# Designing a minibinder for menaquinone-dependent protoporphyrinogen oxidase

A binder at this site must cover exposed hydrophobic side chains while accommodating the histidines and charged groups around them. Burying nonpolar surface is generally favorable, but burying a polar group without a partner is costly. The target is menaquinone-dependent protoporphyrinogen oxidase from Salisediminibacterium halotolerans, and the binder is a three-helix protein of 79 residues.

Target sequence: MSVLIVYSSTHGTTEKAAMLIRDQVKNEEETVLINIKQNSVPDLDLFDKVIIGASIHMGAIPRKMRNFLYKEEPALMSKTLGLFLCCLYEDIEAQLQFERSFPETLREHAVAHGFFGGELLFEEMNMFEKMIAKKVSGSIENVHSMNYEAIDQFIAMISETKKNDPEKMR

Starting binder: VSEEIIEELRELIEEFAELAERVDNEESMEELEEVYQALARLIFELMESADDEGEDELERILELLEFIYHIARKRMRQR

Backbone model:
Amino acid sequence: MSVLIVYSSTHGTTEKAAMLIRDQVKNEEETVLINIKQNSVPDLDLFDKVIIGASIHMGAIPRKMRNFLYKEEPALMSKTLGLFLCCLYEDIEAQLQFERSFPETLREHAVAHGFFGGELLFEEMNMFEKMIAKKVSGSIENVHSMNYEAIDQFIAMISETKKNDPEKMR
Amino acid sequence: VSEEIIEELRELIEEFAELAERVDNEESMEELEEVYQALARLIFELMESADDEGEDELERILELLEFIYHIARKRMRQR
Repeated sequence: MSVLIVYSSTHGTTEKAAMLIRDQVKNEEETVLINIKQNSVPDLDLFDKVIIGASIHMGAIPRKMRNFLYKEEPALMSKTLGLFLCCLYEDIEAQLQFERSFPETLREHAVAHGFFGGELLFEEMNMFEKMIAKKVSGSIENVHSMNYEAIDQFIAMISETKKNDPEKMR
Repeated sequence: VSEEIIEELRELIEEFAELAERVDNEESMEELEEVYQALARLIFELMESADDEGEDELERILELLEFIYHIARKRMRQR
């Protein structure tokens, strides 16, 4: 059994979340991690499970990820699928961003939906960004608001395939 | 995306940060939200027409805008 994790990130939270998922899953299953902005995605036929993660802005995921999802939707419908996002928005707004950005067919098919929060890592900022962050927050420390419990729950949903899916004729 | 546009966006981000620091009531928070939405939409529209390198740079700017807004909202919520 093998897992593909595809994410879209320039820096920050989405990549960290994807790496945490990979590190937990790779102990039990062969795992491939792909940043779609840097590398092409391997043939999906090689994998039983696919996890897709993105940062979301203005109700949309990045262009390369949108194109990938539209192209690969039929293949993704045949996989155990997990979808997650990372953002600083909370509560209902995070849910609305998710519903507006991922196709409904994939959202309904996915066995897990992850809302992992966000981080701002000072070491990944340029000089302008550091100046603004310091001015606004009053400090130069990282912002850590990732929801690690949500990540653990998401992984559990993806890893467990023995869910009650009634085989009984009804 | 030209460097002139990027520099103009950085100036707008600085002005937005100053506006965010002055928020102290619901009316000023609503004004901040209106400016936030306008800037975020502008940056996103520029991202949609940019090449890969431009899209990445604009995304960094948009994330910084979102951070400023998040901090301002959080501060008001605690009051």

All structures and binding changes described here are predictions of a computational model rather than experimental observations. Each round mutates the baseline, the best binder so far.

Round 1. Mutations R10K and E21L in helix 1, with E63N in helix 3, give higher predicted affinity. Lys10 rests on target Phe128 as the arginine did. Leu21 keeps the contact with target Lys135 and also reaches Val136, a suitable partner for a nonpolar side chain. Asn63 hydrogen-bonds to target His11, where the glutamate lay against His11 and His57. The contributions cannot be separated, and all three mutations enter the baseline.

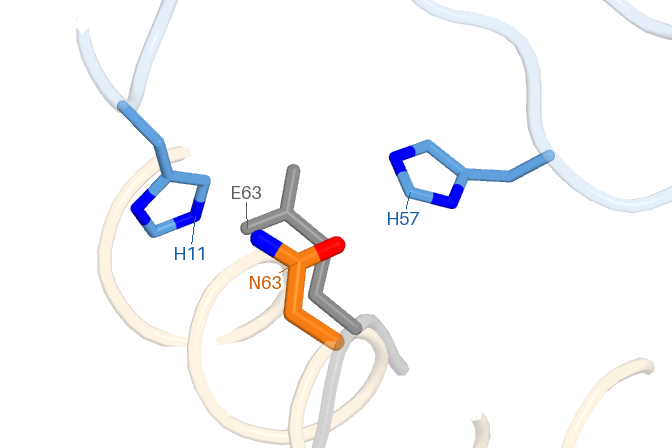
E63N beside target His11 and His57, with the old side chain gray, the new one orange and target residues blue. Only one of the repeated predictions is pictured each time, with dashes for its possible hydrogen bonds; only those that persist from model to model count as bonds in the text.

Round 2. With M47A in helix 2 and E59I in helix 3, the binder is predicted to bind more tightly. Met47 only grazes target Arg63 in the baseline, whereas Ala47 makes a backbone hydrogen bond to it, perhaps because a smaller side chain allows a closer approach. Ile59 gives up hydrogen bonds to target Thr10 and His57 but still touches the histidine. Both mutations are kept.

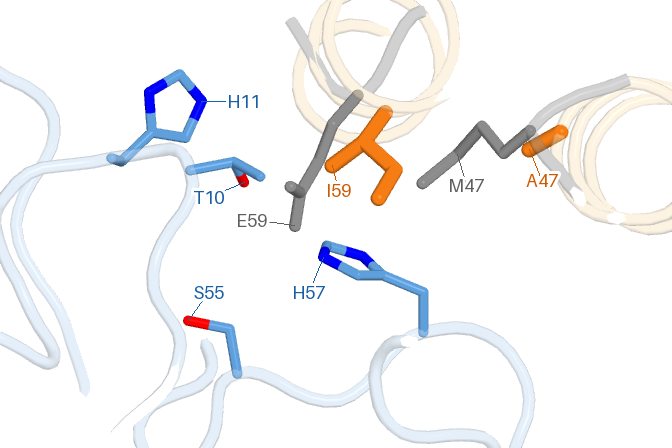
E59I and M47A, with target Thr10, His11, Ser55 and His57.

Round 3. E18Y in helix 1 is paired with I68V in helix 3, and computed binding goes down sharply. In the baseline, Glu18 forms a salt bridge with target Lys135, and Ile68 covers target Ile132 and Val136. The variant cannot be placed reliably, so lost charge pairing and reduced nonpolar coverage are only possible causes. The baseline stands.

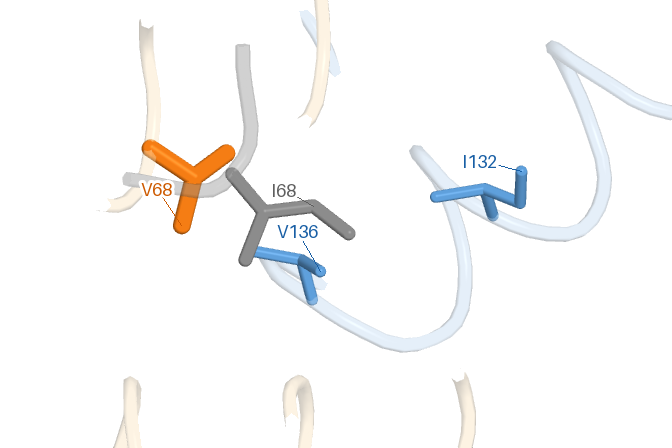
I68V near target Ile132 and Val136.

Round 4. Combining Y36F in helix 2 with I68V and R77A in helix 3 leaves predicted affinity about the same. Phe36 trades a hydrogen bond to target Tyr89 for contact with Met58, Val68 touches only target Val136, and Ala77 loses the salt bridge to target Glu90. Since valine is tolerated here, E18Y is the likelier cause of the drop in round 3. Nothing is carried forward.

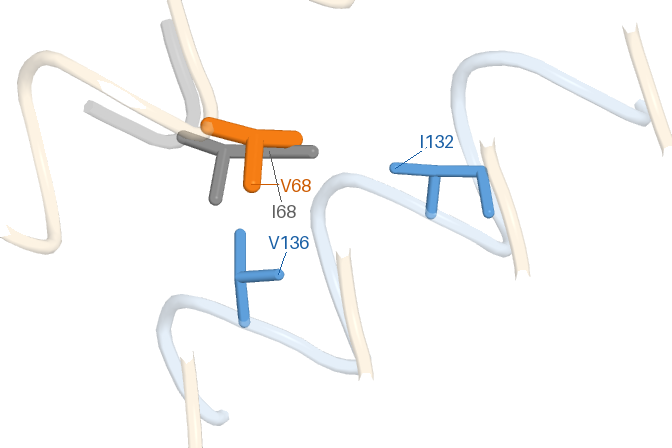
I68V with target Ile132 and Val136.

Round 5. E48K in helix 2, with E66K and R75F in helix 3, makes the modelled interaction much weaker. No dependable complex emerges. In the baseline, which is retained, Glu48 pairs with target Arg66, Glu66 hydrogen-bonds to target His57, and Arg75 bonds to the backbone of target Val136. The mutations threaten all of these, and Lys48 would plausibly repel the target arginine.

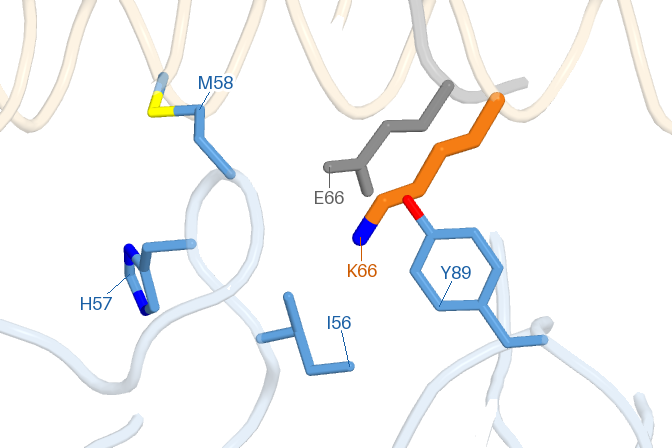
E66K among target Ile56, His57, Met58 and Tyr89.

Round 6. After E55Y and the reversion I59E, both in helix 3, computed binding goes up. Tyr55 gives up a salt bridge to target Arg63, but lies against both Pro62 and Arg63 and hydrogen-bonds to the arginine's backbone. An aromatic ring with a polar tip suits this mixed surface. Glu59 pairs with target Lys37 while touching His57, and binder Phe44 gains contact with target Met58. This becomes the baseline.

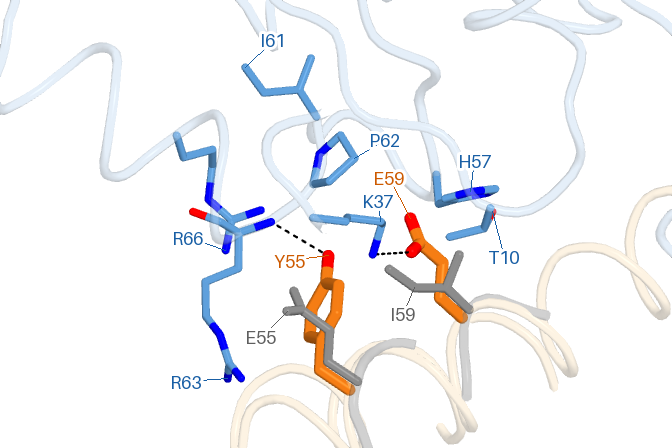
E55Y and I59E, with target Lys37, His57, Pro62 and Arg63.

Round 7. The variant carrying R22E in helix 1 and Y55E and L64I in helix 3 is predicted to bind more weakly. Position 22 has no lasting target contact in either form. Glu55 recovers the salt bridge to target Arg63 but loses the tyrosine's packing and hydrogen bond. Ile64 keeps target Glu129 and Ile132 while losing Phe128. Either loss of packing could matter, and the variant is dropped.

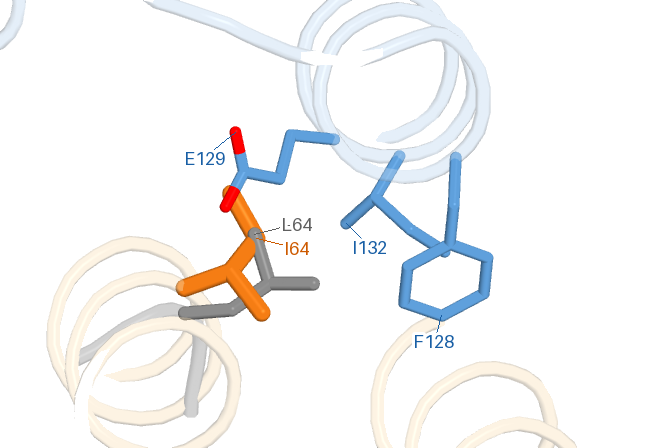
L64I beside target Phe128, Glu129 and Ile132.

Round 8. E59S and L64Y together leave the design far less likely to bind, by the model. Its position on the target is uncertain, so any explanation rests on the old contacts. Serine cannot replace the salt bridge to target Lys37, and tyrosine may be too bulky where Leu64 fits among target Phe128, Glu129 and Ile132. Neither is kept.

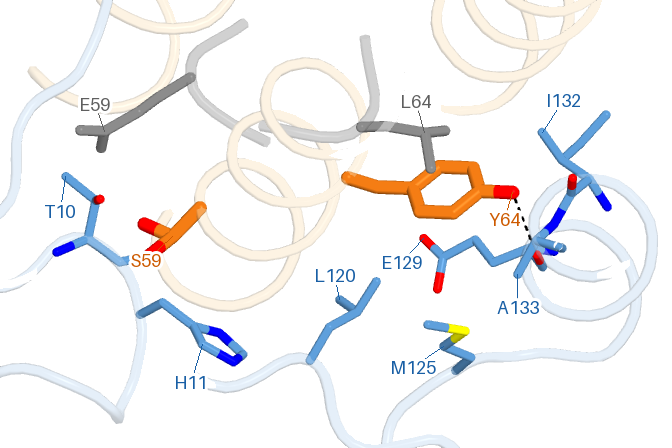
L64Y and E59S, with target Thr10, His11, Glu129 and Ile132.

Round 9. With A50K in the loop before helix 3, and E66L and H70M within that helix, predicted affinity is much lower. Leu66 exchanges a hydrogen bond to target His57 for contact with Tyr89, which Met70 also touches alongside target Leu88. Binder residues 47, 50 and 55 all lose hydrogen bonds with target Arg63, and Glu48 loses target Arg66. The added nonpolar contact apparently cannot repay this polar disruption, and the baseline is unchanged.

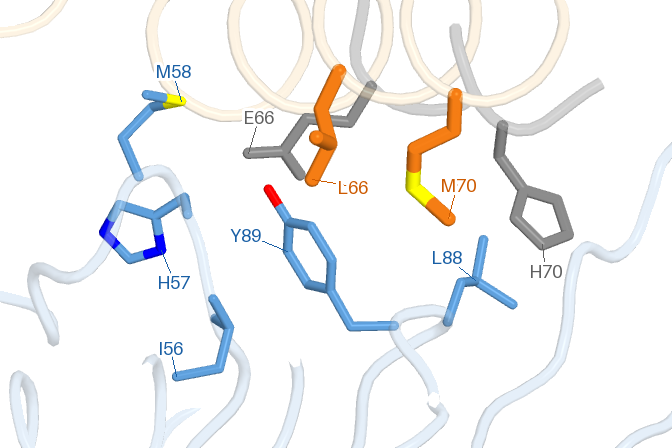
E66L and H70M near target His57, Leu88 and Tyr89.

Round 10. E14F in helix 1 and E59D have little net effect on computed binding. The binder shifts, and position 14 moves from target Phe128 and Met131 to Met131, Ile132 and Lys135. The shorter Asp59 loses target Lys37 but hydrogen-bonds to His57 and the Met58 backbone. Binder Ile13, Ala40 and Phe44 each shed some contact, so gains and losses may cancel. Neither mutation is adopted.

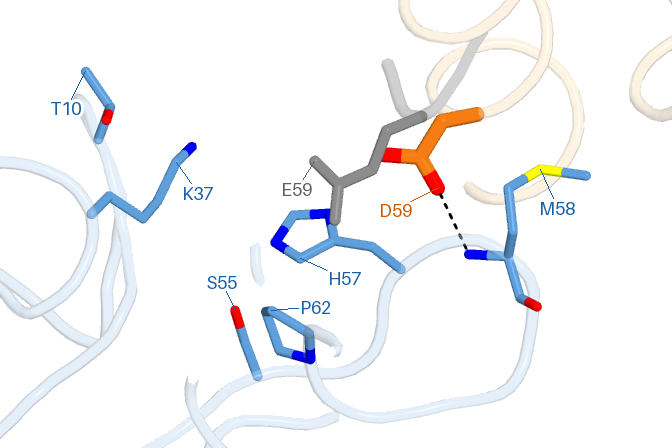
E59D with target Lys37, His57 and Met58.

Round 11. When K10F accompanies E48Y, the modelled interaction gets far weaker. The model finds no trustworthy bound arrangement. Phenylalanine might seem a natural partner for target Phe128, which Lys10 touches, but Tyr48 removes the charge that pairs with target Arg66. As in round 5, replacing Glu48 is a suspect without being isolated. Both mutations are discarded.

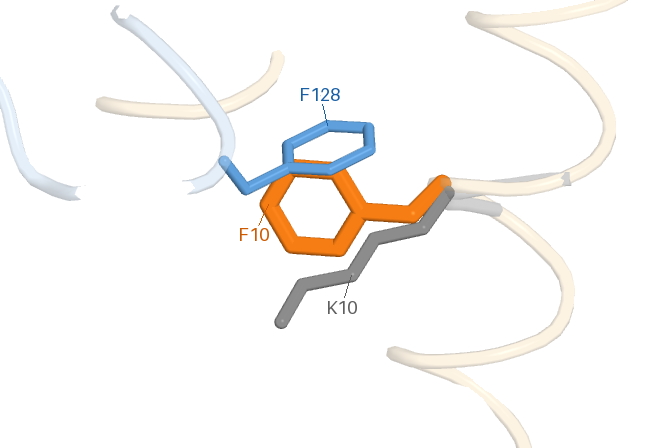
K10F beside target Phe128, with the variant laid onto the earlier design's pose.

Round 12. The combination of E14T, E18D and Y36F raises predicted affinity. Thr14 only brushes the target helix where Glu14 lay on Phe128 and Met131, and Asp18 preserves the salt bridge to target Lys135. Phe36 loses an already faint contact with target Tyr89. Elsewhere, binder Ala17 meets target Ile132, and binder Asn63 meets target His57. Shorter side chains may let helix 1 settle closer, though the contacts do not establish this. All three join the baseline.

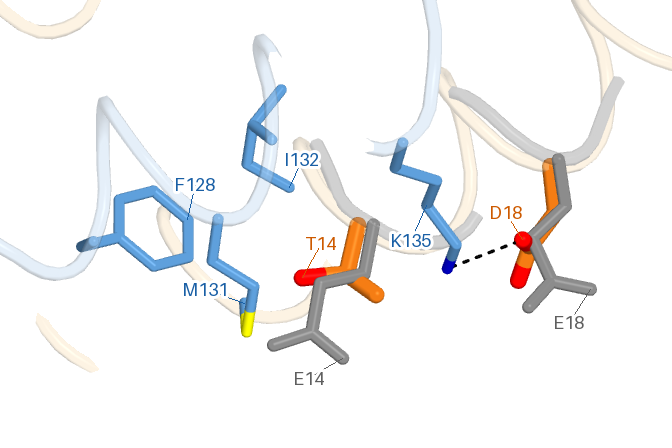
E14T and E18D, with target Phe128, Met131, Ile132 and Lys135.

Round 13. With V1G and I68T, the design is predicted to bind about as tightly as before. The binder's first residue stays off the interface. Thr68 keeps target Val136 and loses Ile132, as valine did, suggesting that the full reach of isoleucine is dispensable. Binder Arg73 gains a salt bridge to target Asp91, which could mask a cost. The baseline stays.

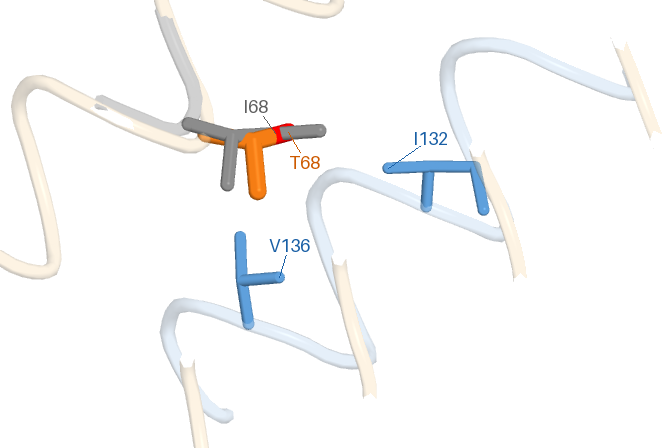
I68T near target Ile132 and Val136.

Round 14. A40G in helix 2, together with L64I, leaves the modelled interaction essentially unchanged. Without the alanine's methyl group, Gly40 scarcely reaches target Met58. Ile64 again loses target Phe128, and binder Ala17 loses target Ile132. These contacts appear expendable here, but the mutations are not kept.

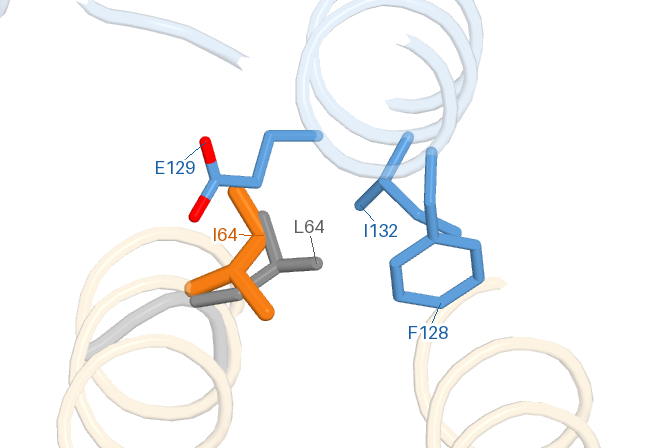
L64I with target Phe128, Glu129 and Ile132.

Round 15. Pairing Y55E with L64I lowers predicted affinity. Glu55 makes a salt bridge to target Arg63 and a hydrogen bond to its backbone, but leaves Pro62 uncovered. Ile64 touches only target Ile132, and binder Glu59 loses target His57, as in round 7. Because L64I is tolerated on this baseline in round 14, removal of the tyrosine is the more probable cause. The baseline holds.

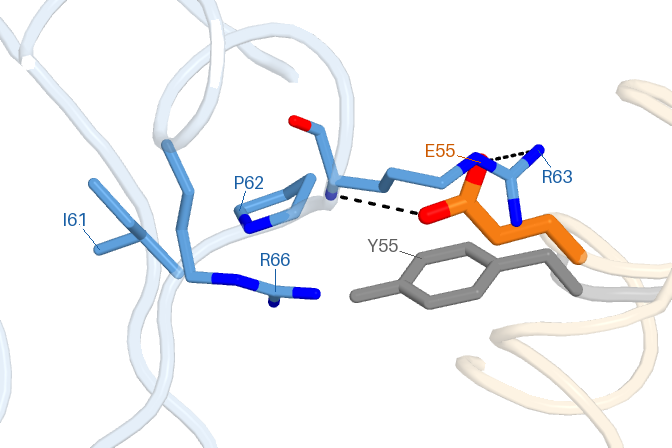
Y55E beside target Ile61, Pro62, Arg63 and Arg66.

Round 16. E59L, R60F and N63D, all in helix 3, send computed binding down steeply. Leu59 still touches target His57 and Phe60 lies on target Thr10 and His11, but the salt bridges to target Lys37 and Glu129 disappear. Asp63 gains hydrogen bonds to both histidines, apparently without compensating. Round 2 tolerates a nonpolar residue at 59, so suspicion falls more on losing Arg60 or adding charge at 63. The variant is set aside.

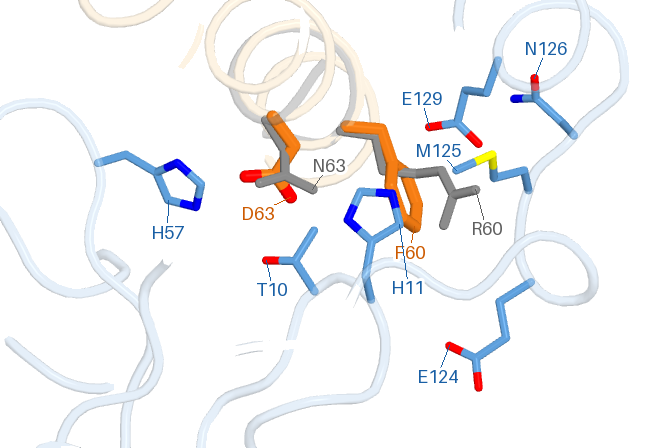
R60F and N63D, with target Thr10, His11, His57 and Glu129.

Round 17. With A40G and R41S in helix 2, plus L64I, the design is about as likely to bind, by the model. Gly40 again loosens contact with target Met58, which position 41 only skims as either arginine or serine. Ile64 retains only target Ile132, as in round 15, which further implicates Y55E in that round's decline. The baseline is retained.

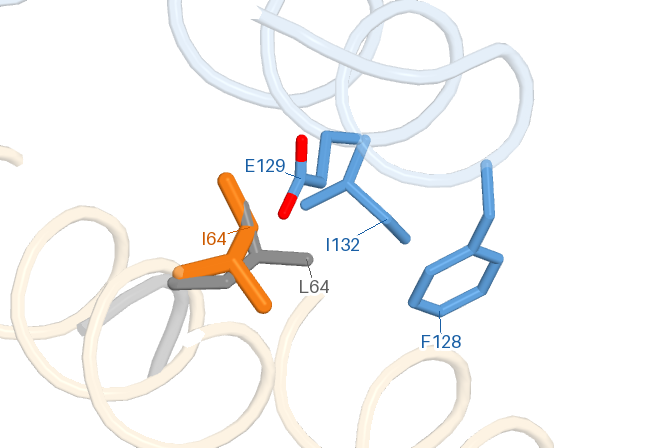
L64I near target Phe128, Glu129 and Ile132.

The best design is the one from round 12, which is predicted to bind far more tightly than the start and has a confidently modelled interface. It carries R10K, E14T, E18D, E21L, Y36F, M47A, E55Y and E63N.

Final binder: VSEEIIEELKELITEFADLALRVDNEESMEELEEVFQALARLIFELAESADDEGYDELERILNLLEFIYHIARKRMRQR

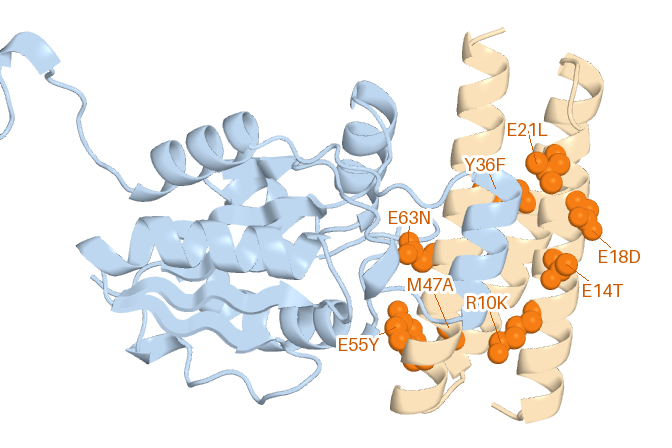
The final complex, with the target pale blue, the binder pale orange and side chains that differ from the start as orange spheres.

The predictions favor a binder that covers the target helix bearing Phe128, Ile132 and Val136 with nonpolar side chains, here Ile13, Ala17, Leu21, Leu64, Phe67 and Ile68, while Phe44 covers target Met58. This packing tolerates modest changes, such as isoleucine at 64 and valine or threonine at 68. The best-supported single preference is tyrosine over glutamate at 55, against target Pro62 and Arg63.

Around that packing, the favored designs keep acids at 18 and 48 for target Lys135 and Arg66, arginine at 60 for target Glu129, and glutamate at 66 for target His57. They also have alanines at 47 and 50, whose backbones bond to target Arg63, and a neutral asparagine at 63 beside the target histidines. Position 59 is more permissive. Although the evidence comes from combined mutations, the predictions argue against a bulky aromatic at 64, lysine at 50, and replacing the charged residues at 18, 48, 60 and 66 with hydrophobic or oppositely charged ones.